Antibody swaps against a RelE/StbE family toxin

The surface covered by the starting antibody combined a patch of aromatic side chains on the target's strands, a glutamate-rich loop, and a second loop carrying an arginine next to a glutamate. The target was a bacterial mRNA interferase toxin of the RelE/StbE family, from a type II toxin-antitoxin system, and the binder was an antibody Fv. All structures and binding effects here were model predictions, so experiments might show something different.

Target sequence: MVLFLTKTFQKNFQKLPKNIQTKVENSLRKIHLNPYTGKKLLGELEGEFSFRLGKYRIIYFIYREKNIWIETVRHRKDVYKKK

Starting design: VH: EVKLEESGGGLVQPGGSMKLSCAASGFTFELRFMDWVRQSPEKGLEWVAEIAAEKYNYAIHYAESVKGRFTVSRDDSKSSVYLQMNSLRAEDTGIYYCSGYFFKYWGQGTLVTVSA VL: QVVLTQSPGIMSASPGEKVTITCSASSSVSYMYWFQQKPGTSPKLWIYSTSKLASGVPARFRGSGSGTSYSLTISRMEAEDAATYYCQQRSSEEITFGGGTKLEIK

Here is the predicted structure of the unmutated complex.
Amino acid sequence: MVLFLTKTFQKNFQKLPKNIQTKVENSLRKIHLNPYTGKKLLGELEGEFSFRLGKYRIIYFIYREKNIWIETVRHRKDVYKKK
Amino acid sequence: EVKLEESGGGLVQPGGSMKLSCAASGFTFELRFMDWVRQSPEKGLEWVAEIAAEKYNYAIHYAESVKGRFTVSRDDSKSSVYLQMNSLRAEDTGIYYCSGYFFKYWGQGTLVTVSA
Amino acid sequence: QVVLTQSPGIMSASPGEKVTITCSASSSVSYMYWFQQKPGTSPKLWIYSTSKLASGVPARFRGSGSGTSYSLTISRMEAEDAATYYCQQRSSEEITFGGGTKLEIK
Repeated sequence: MVLFLTKTFQKNFQKLPKNIQTKVENSLRKIHLNPYTGKKLLGELEGEFSFRLGKYRIIYFIYREKNIWIETVRHRKDVYKKK
Repeated sequence: EVKLEESGGGLVQPGGSMKLSCAASGFTFELRFMDWVRQSPEKGLEWVAEIAAEKYNYAIHYAESVKGRFTVSRDDSKSSVYLQMNSLRAEDTGIYYCSGYFFKYWGQGTLVTVSA
Repeated sequence: QVVLTQSPGIMSASPGEKVTITCSASSSVSYMYWFQQKPGTSPKLWIYSTSKLASGVPARFRGSGSGTSYSLTISRMEAEDAATYYCQQRSSEEITFGGGTKLEIK
């Protein structure tokens, strides 16, 4: 199981307070151990999931079971964005 | 109307080279994985290569049978995907399909014949 | 490498007959995908994520299975269902297809 961090995630992650960064890191470990622990997103892309972390959401993509792409971390109010 | 249109096939001798192109329209090409799949009477459907979207760093995967000989690439500004085929062998003969969005969309295919 | 073995390789069915096509994987996969192909045409995605019908696929089709054993079932064969069906897995580094099952109408 390989976990990949996108450029978008890395930018958003670096802007977070350090205590939230630690919680995000712990959440990534949970996703790595059980990739299907998040809520499956309906819509255009198969394999997109949302992991809840308080006011934040970690959006990730599972492909070929062994490849987990961490797409972004964003505030709950920002999850629904056009584009 | 989604459209995938392959081109560049033809007759080539063993050891030769050929580049296939696939022009896409009618969907968000820049957001989608794109694949090459070939078909022959002997081997049926055979996946060849896949290239991811930019947000996944254009990650590339090849079938073992073509690694080191084939190169997949894409140009999002032209909504196109390409397959450079080198050191061609008789067993590479077949109809080559461009497929997109996790095999939801398919072109009509282009015939590649590798024969002396 | 995950090898997919389809059974049978070829079969015939009369109109109204129940048809079952199987796909066996050499190691466990999470989902199975099915494609329909008629002569002179490209494959069409038919069933995705094991059991979900692609757009326009008649409700008489059903996909099922888990682990290493998957199937495509037609509850009542119709003439238009005559085609070759391929299973596909996407769980391994290499994406692989089954050898196909040619389904003919009697």

Binder residues are marked HC for the heavy chain or LC for the light chain, and numbering runs sequentially along each chain shown. Each variant was compared with the baseline, the best design up to that point.

At the start, HC F33, Y56 and F102 lay against the aromatic patch of target F61, Y63 and W69. HC E50 hydrogen-bonded to target Y63 and formed a salt bridge with target R64, which also met HC W47, HC H61 and LC I95. HC Y101 and LC S49 reached the acidic loop around target E44 to E46.

The variant HC E50Y/K55H ranked lower than the starting design. HC K55, in CDR-H2, had only grazed target T6 and E71, whereas HC E50 had engaged both target Y63 and R64. A tyrosine is bulkier and cannot supply the negative charge for a salt bridge, which made E50Y the likelier cause. The variant could not be placed reliably on the target, however, and the swaps were not tested apart.

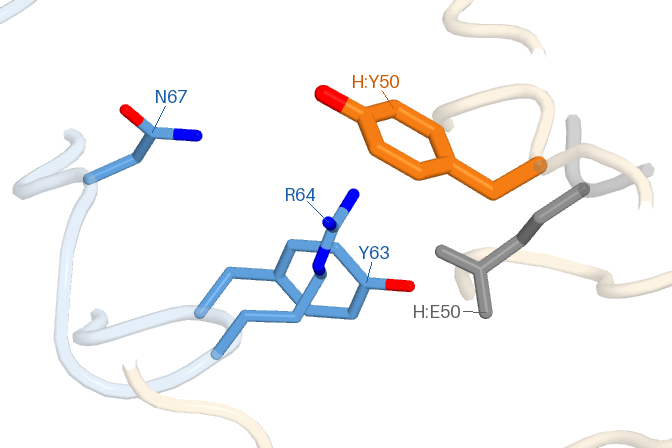
HC E50Y near target Y63 and R64, with the old side chain in gray, the new one in orange and target residues in blue. Dashes in these pictures mark polar contacts in a single prediction; the text follows the consensus of the predictions, so the two can differ.

HC K55N/Y101K ranked about level with the baseline. The asparagine, unlike the lysine before it, settled against target T6 and hydrogen-bonded to the side chain and backbone of target T8. In CDR-H3, HC Y101 had rested on target E44 and L45, but its lysine replacement only brushed E44. A gain at one site may have offset a loss at the other, and neither swap was kept.

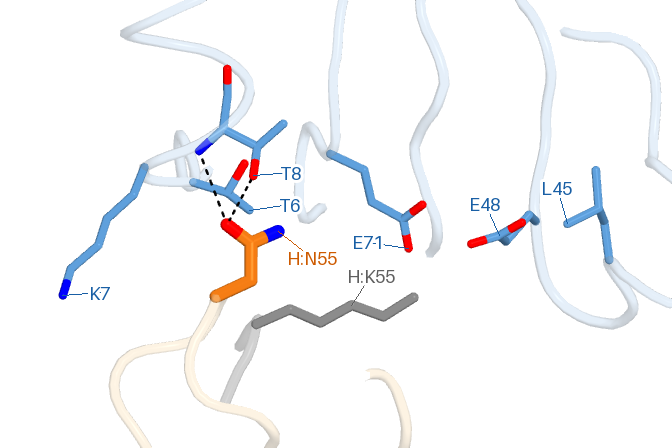
HC K55N with target T6, K7, T8 and E71.

HC R32F/F33V with LC S92W was expected to be a weaker binder. HC R32 and LC S92 had made only marginal contact, with target L45 and R64 respectively, while HC F33 in CDR-H1 had sat against target F61 and Y63. Valine may have been too short to fill the ring's place, or the new aromatic side chains may have crowded the interface. No dependable model of the complex emerged to distinguish these possibilities.

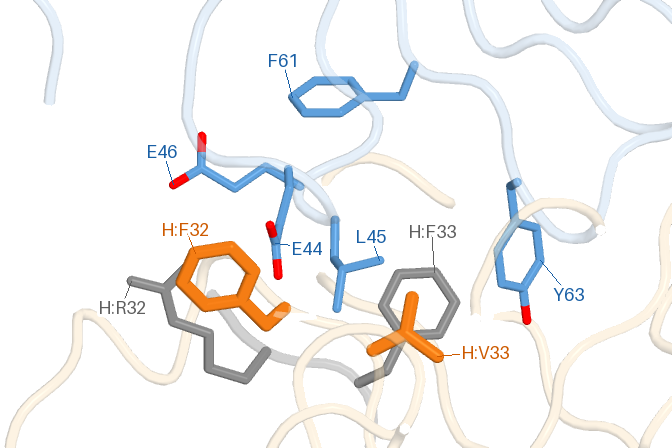
HC R32F/F33V near target L45, F61 and Y63.

Combining HC N57S with LC E93D left the ranking essentially unchanged. The serine gave up the asparagine's contact with target W69, and HC Y101 lost touch with target L45. In CDR-L3, position 93 went from skimming target R64 to hydrogen-bonding with it through the binder's backbone, an interaction that does not require aspartate. The starting design remained the baseline.

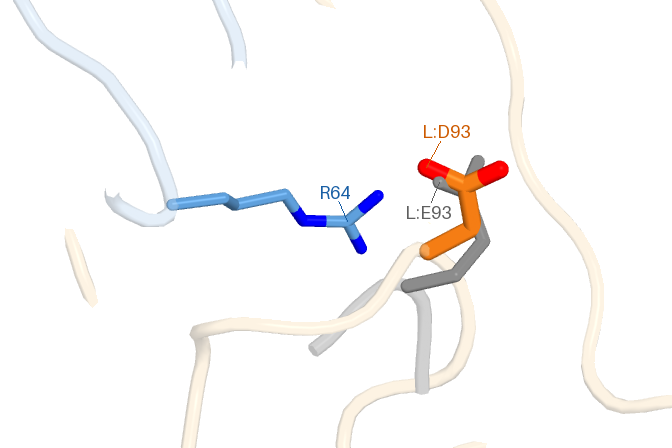
LC E93D beside target R64.

HC Y56V/F102G also came out on a par with the baseline. HC Y56 had covered target F61 and W69 and hydrogen-bonded to E71. Valine lost that bond but kept the nonpolar contacts and added target Y63, which HC A52 and A59 now met as well. Glycine at HC 102 exchanged the ring's contact with target F61 for a backbone hydrogen bond to E46. Both rings could thus be removed together, perhaps because other contacts compensated, but the swaps were not retained.

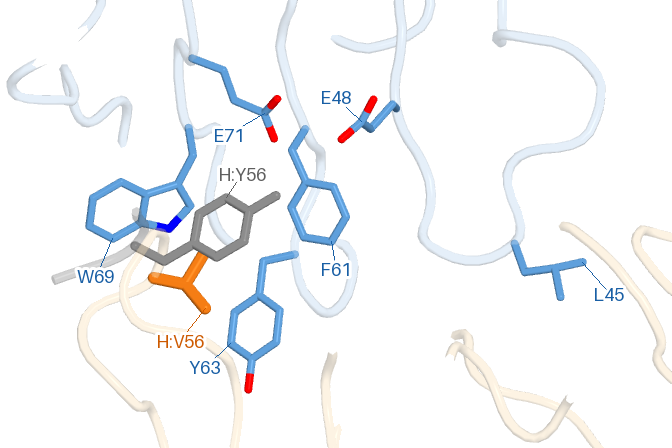
HC Y56V with target F61, Y63, W69 and E71.

HC Y56L together with LC S91A/I95V ranked lower. The original residues had touched the aromatic patch, target E65 and target R64, in that order, and the variant's binding position was too uncertain to show what replaced those contacts. Since valine had been tolerated at HC 56, loss of the tyrosine alone was an unconvincing explanation. Leucine's different shape or the combined trimming of CDR-L3 might have been responsible.

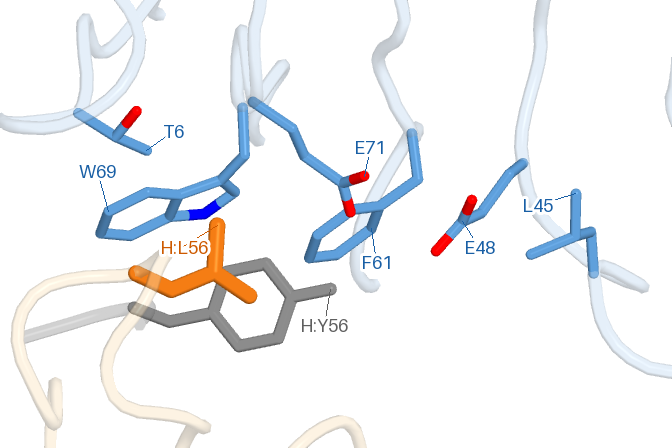
HC Y56L near target F61, W69 and E71.

The ranking held roughly steady for HC Y101V/F102Y with LC Y48I. Valine at HC 101 still met target E44 but no longer L45. Tyrosine at HC 102 preserved the ring contact with target F61 and also reached E46, as did the isoleucine at LC 48, a framework position that had lacked a lasting contact. Redistributing nonpolar contact along the acidic loop apparently brought no net benefit, and the baseline stood.

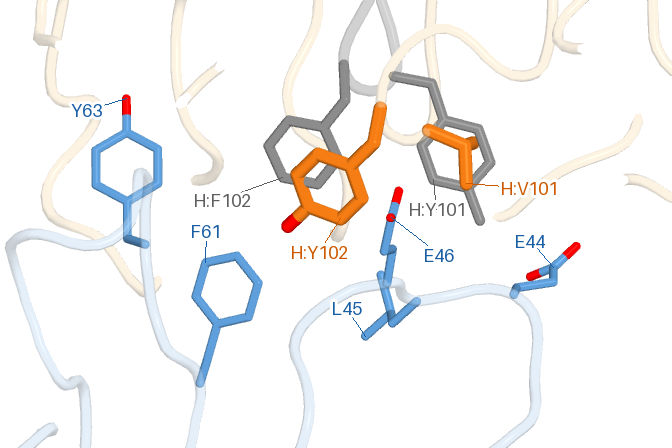
HC Y101V/F102Y with target E44, L45, E46 and F61.

A weaker binder was predicted for HC Y56R with LC R90S. LC R90 had been only at the fringe of target R64, while HC Y56 had lain on target F61 and W69. A flexible, charged arginine may have suited those rings poorly, even with target E71 nearby. The variant had no trustworthy placement, though, and the light chain swap could also have disturbed CDR-L3.

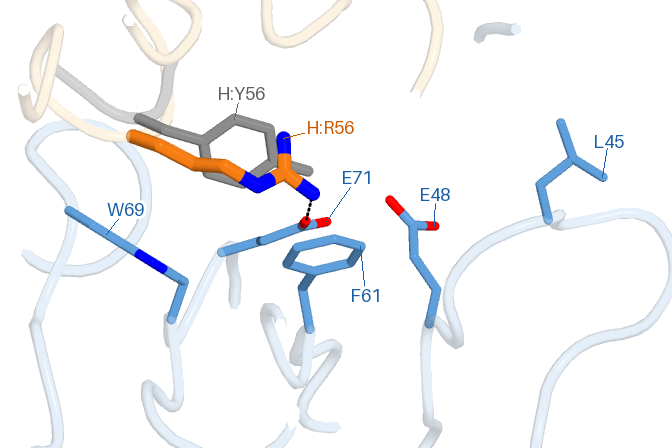
HC Y56R near target F61, W69 and E71.

HC Y56V paired with LC I95E ranked below the baseline. The same valine had been tolerated alongside HC F102G, so suspicion fell on I95E, although the valine might have depended on that glycine. LC I95 had rested against target R64. Glutamate might seem a natural partner for arginine, but it removed a nonpolar surface and added an acid where HC E50 already supplied one. This remained an inference, as the complex could not be modelled with confidence.

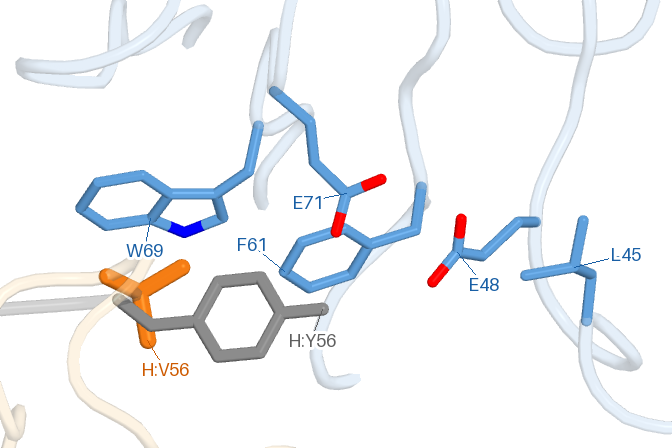
HC Y56V near target F61, W69 and E71.

HC K55D/N57S ranked higher and became the new baseline. Where the lysine had made only glancing contact, the aspartate lay against target T6 and hydrogen-bonded to the T8 side chain and the backbone of K7 and T8. Those two target residues sit at the start of a helix, where exposed backbone NH groups welcome a short acidic side chain. The serine kept just a faint contact with target W69. The binder also shifted, with HC Y56 moving from target F61 toward T6 and HC F102 from F61 toward L45. Because N57S had given no gain in its earlier pairing, the aspartate was the more plausible source, though it was never tested alone.

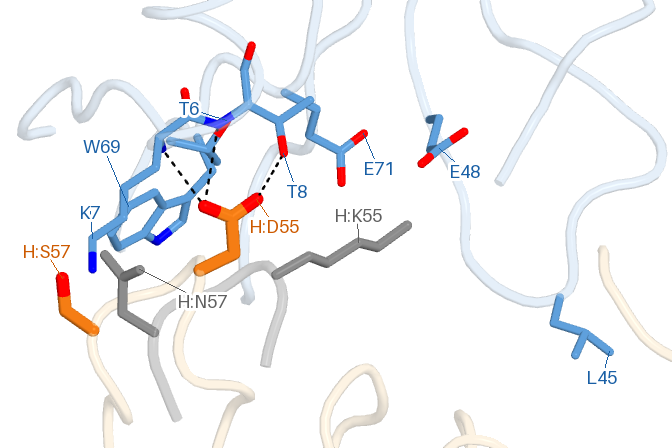
HC K55D/N57S with target T6, K7, T8 and W69.

Against this baseline, HC F29D with LC I95V made no clear difference to the ranking. HC 29 had no persistent target contact as either residue, and the shorter valine loosened its hold on target R64. As the binder shifted, HC R32 formed salt bridges with target E48 and E71, while HC H61 left target K66 and HC K104 left target L45. These changes may have balanced out, and the swaps were dropped.

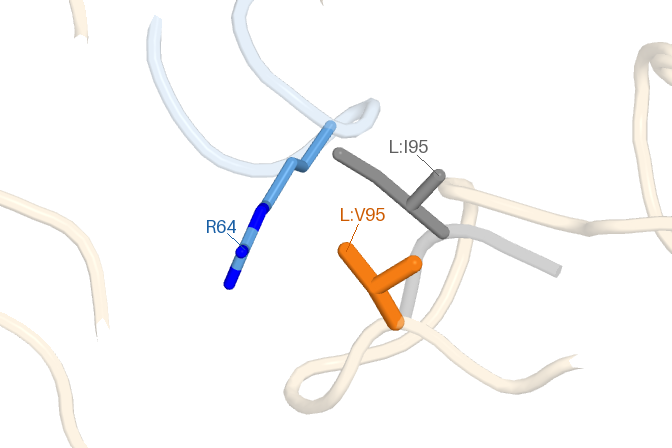
LC I95V beside target R64.

LC Y33S/K52F/S91E ranked far higher and was carried forward on top of HC K55D/N57S. The serine in CDR-L1 lost the tyrosine's hydrogen bond to the backbone of target G47. In CDR-L2, the lysine had lain on target L42 and G43, and the phenylalanine instead leaned against target K40. A ring can cover a lysine's hydrocarbon stem without the like-charge pairing seen there in the starting design. LC 91 traded a backbone hydrogen bond with target E65 for close contact with that residue, an acid beside an acid that offered no obvious explanation for the gain.

The binder moved again. HC T28 reached target K82 and HC R32 bridged to target E48 and E71, while HC Y56 left E71 and HC D55 lost its bond to K7. The same salt bridges had appeared in the preceding variant without a gain, so the benefit probably came from the new arrangement as a whole. No single swap could be credited.

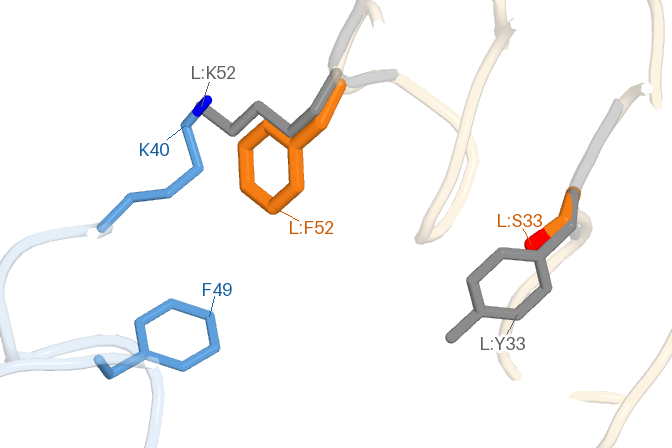
LC Y33S/K52F with target K40 and F49, the old binder laid onto the new pose.

HC R32Y with LC S92H was expected to be a much weaker binder than the updated baseline. The tyrosine found no stable contact in place of the arginine's salt bridges to target E48 and E71. The histidine bonded to target E65, replacing the serine's backbone hydrogen bond to R64. The binder slid, regaining some CDR-H2 bonds but losing the contact of HC T28 with target K82 and the hydrogen bond of HC Y101 to E48. Removing a positive charge from this acidic site was a plausible cause, though the histidine may have contributed.

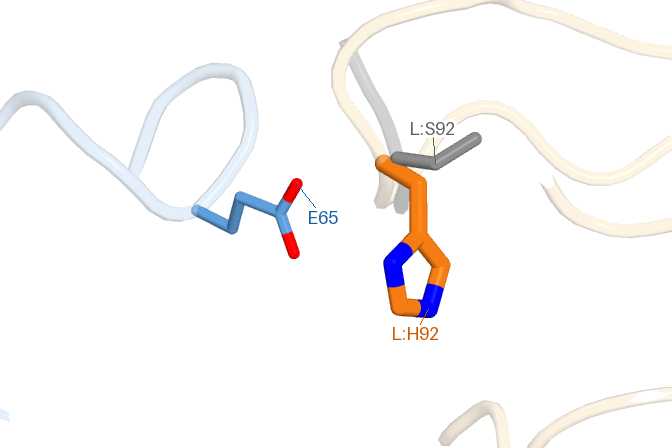
LC S92H beside target E65, the old binder laid onto the new pose.

HC D55N/Y101L with LC Y48H ranked far lower. Asparagine kept the aspartate's contacts with target T6 and T8 and even added hydrogen bonds, though it lacked the charge. The visible losses lay mainly along the acidic loop. Leucine touched target E46 instead of bonding to E48, and histidine abandoned the tyrosine's contact with E46 and G47. In the shifted complex, HC K104 exchanged its bonds to that loop's backbone for a salt bridge with E46, and LC Y31 lost its bond to target Y36. Swaps at HC 101 and LC 48 had been tolerated earlier, so their tyrosines may have mattered only once the binder had moved.

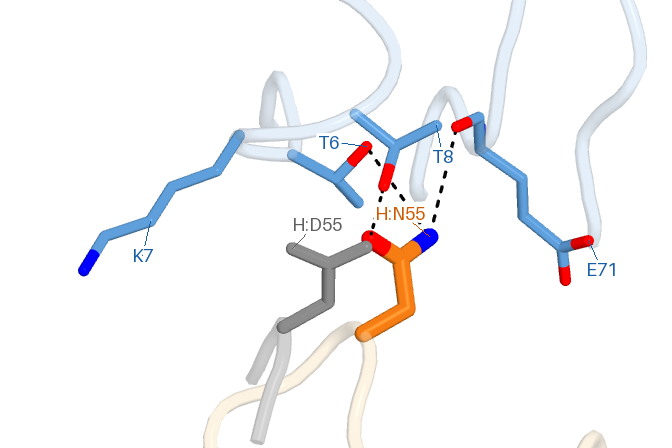
HC D55N with target T6, K7, T8 and E71.

HC F27Y/T28Y also fell far below the baseline. In CDR-H1, position 27 went from no regular contact to grazing target E44, and the tyrosine at 28 kept the threonine's contact with target K82 while adding E44. Elsewhere, HC K104 drew back from target E46 and LC Y31 again lost its bond to Y36. The added bulk may have strained the fit, but the contacts did not fully explain so large a drop.

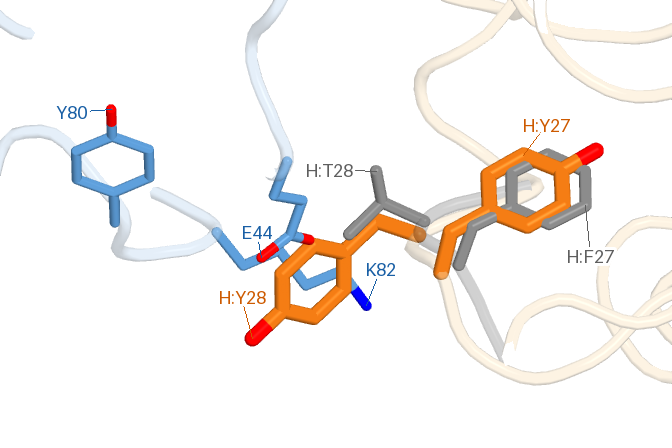
HC F27Y/T28Y with target E44, Y80 and K82.

The best design overall therefore carried HC K55D/N57S and LC Y33S/K52F/S91E. It ranked far higher than the start, and its interface was predicted with confidence.

Final design: VH: EVKLEESGGGLVQPGGSMKLSCAASGFTFELRFMDWVRQSPEKGLEWVAEIAAEDYSYAIHYAESVKGRFTVSRDDSKSSVYLQMNSLRAEDTGIYYCSGYFFKYWGQGTLVTVSA VL: QVVLTQSPGIMSASPGEKVTITCSASSSVSYMSWFQQKPGTSPKLWIYSTSFLASGVPARFRGSGSGTSYSLTISRMEAEDAATYYCQQRESEEITFGGGTKLEIK

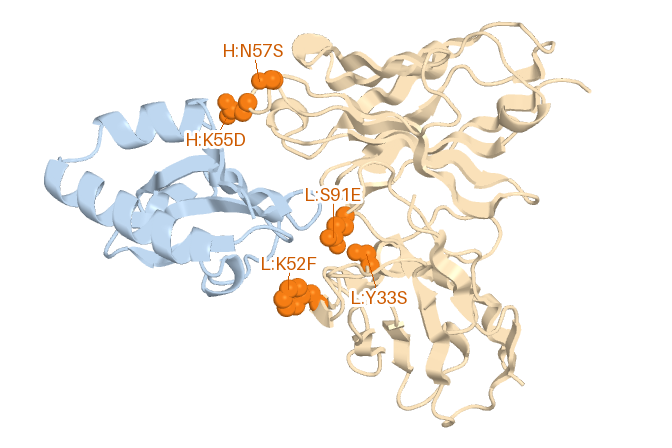
The whole final complex, with the target in pale blue, the binder in pale orange and side chains that differ from the start as orange spheres.

For this target, the predictions favored nonpolar cover over target F61, Y63 and W69, supplied by HC F33, Y56 and F102, although the latter two did not have to be aromatic in the starting design. Target R64 was served by an acid at HC 50, a nonpolar residue at LC 95 and backbone hydrogen bonds from LC 92 and 93. Target T6 and T8 suited a short hydrogen-bond acceptor at HC 55, with aspartate in the best design. On the acidic side, the favored arrangement had HC R32 bridging target E48 and E71, HC K104 bonding to the loop's backbone, and tyrosines at HC 101 and LC 48. At the edges, LC F52 covered target K40 and LC Y31 bonded to target Y36.

The predictions argued against losing the charge at HC 32 or 50, shrinking HC 33, putting a charge at HC 56 or LC 95, and adding bulk at HC 27 and 28. Each warning came from swaps made in combination, so it applied most firmly to those combinations. Added contacts were not enough to raise a design's rank, and the higher-ranked variants both involved a change in how the whole antibody sat on the target.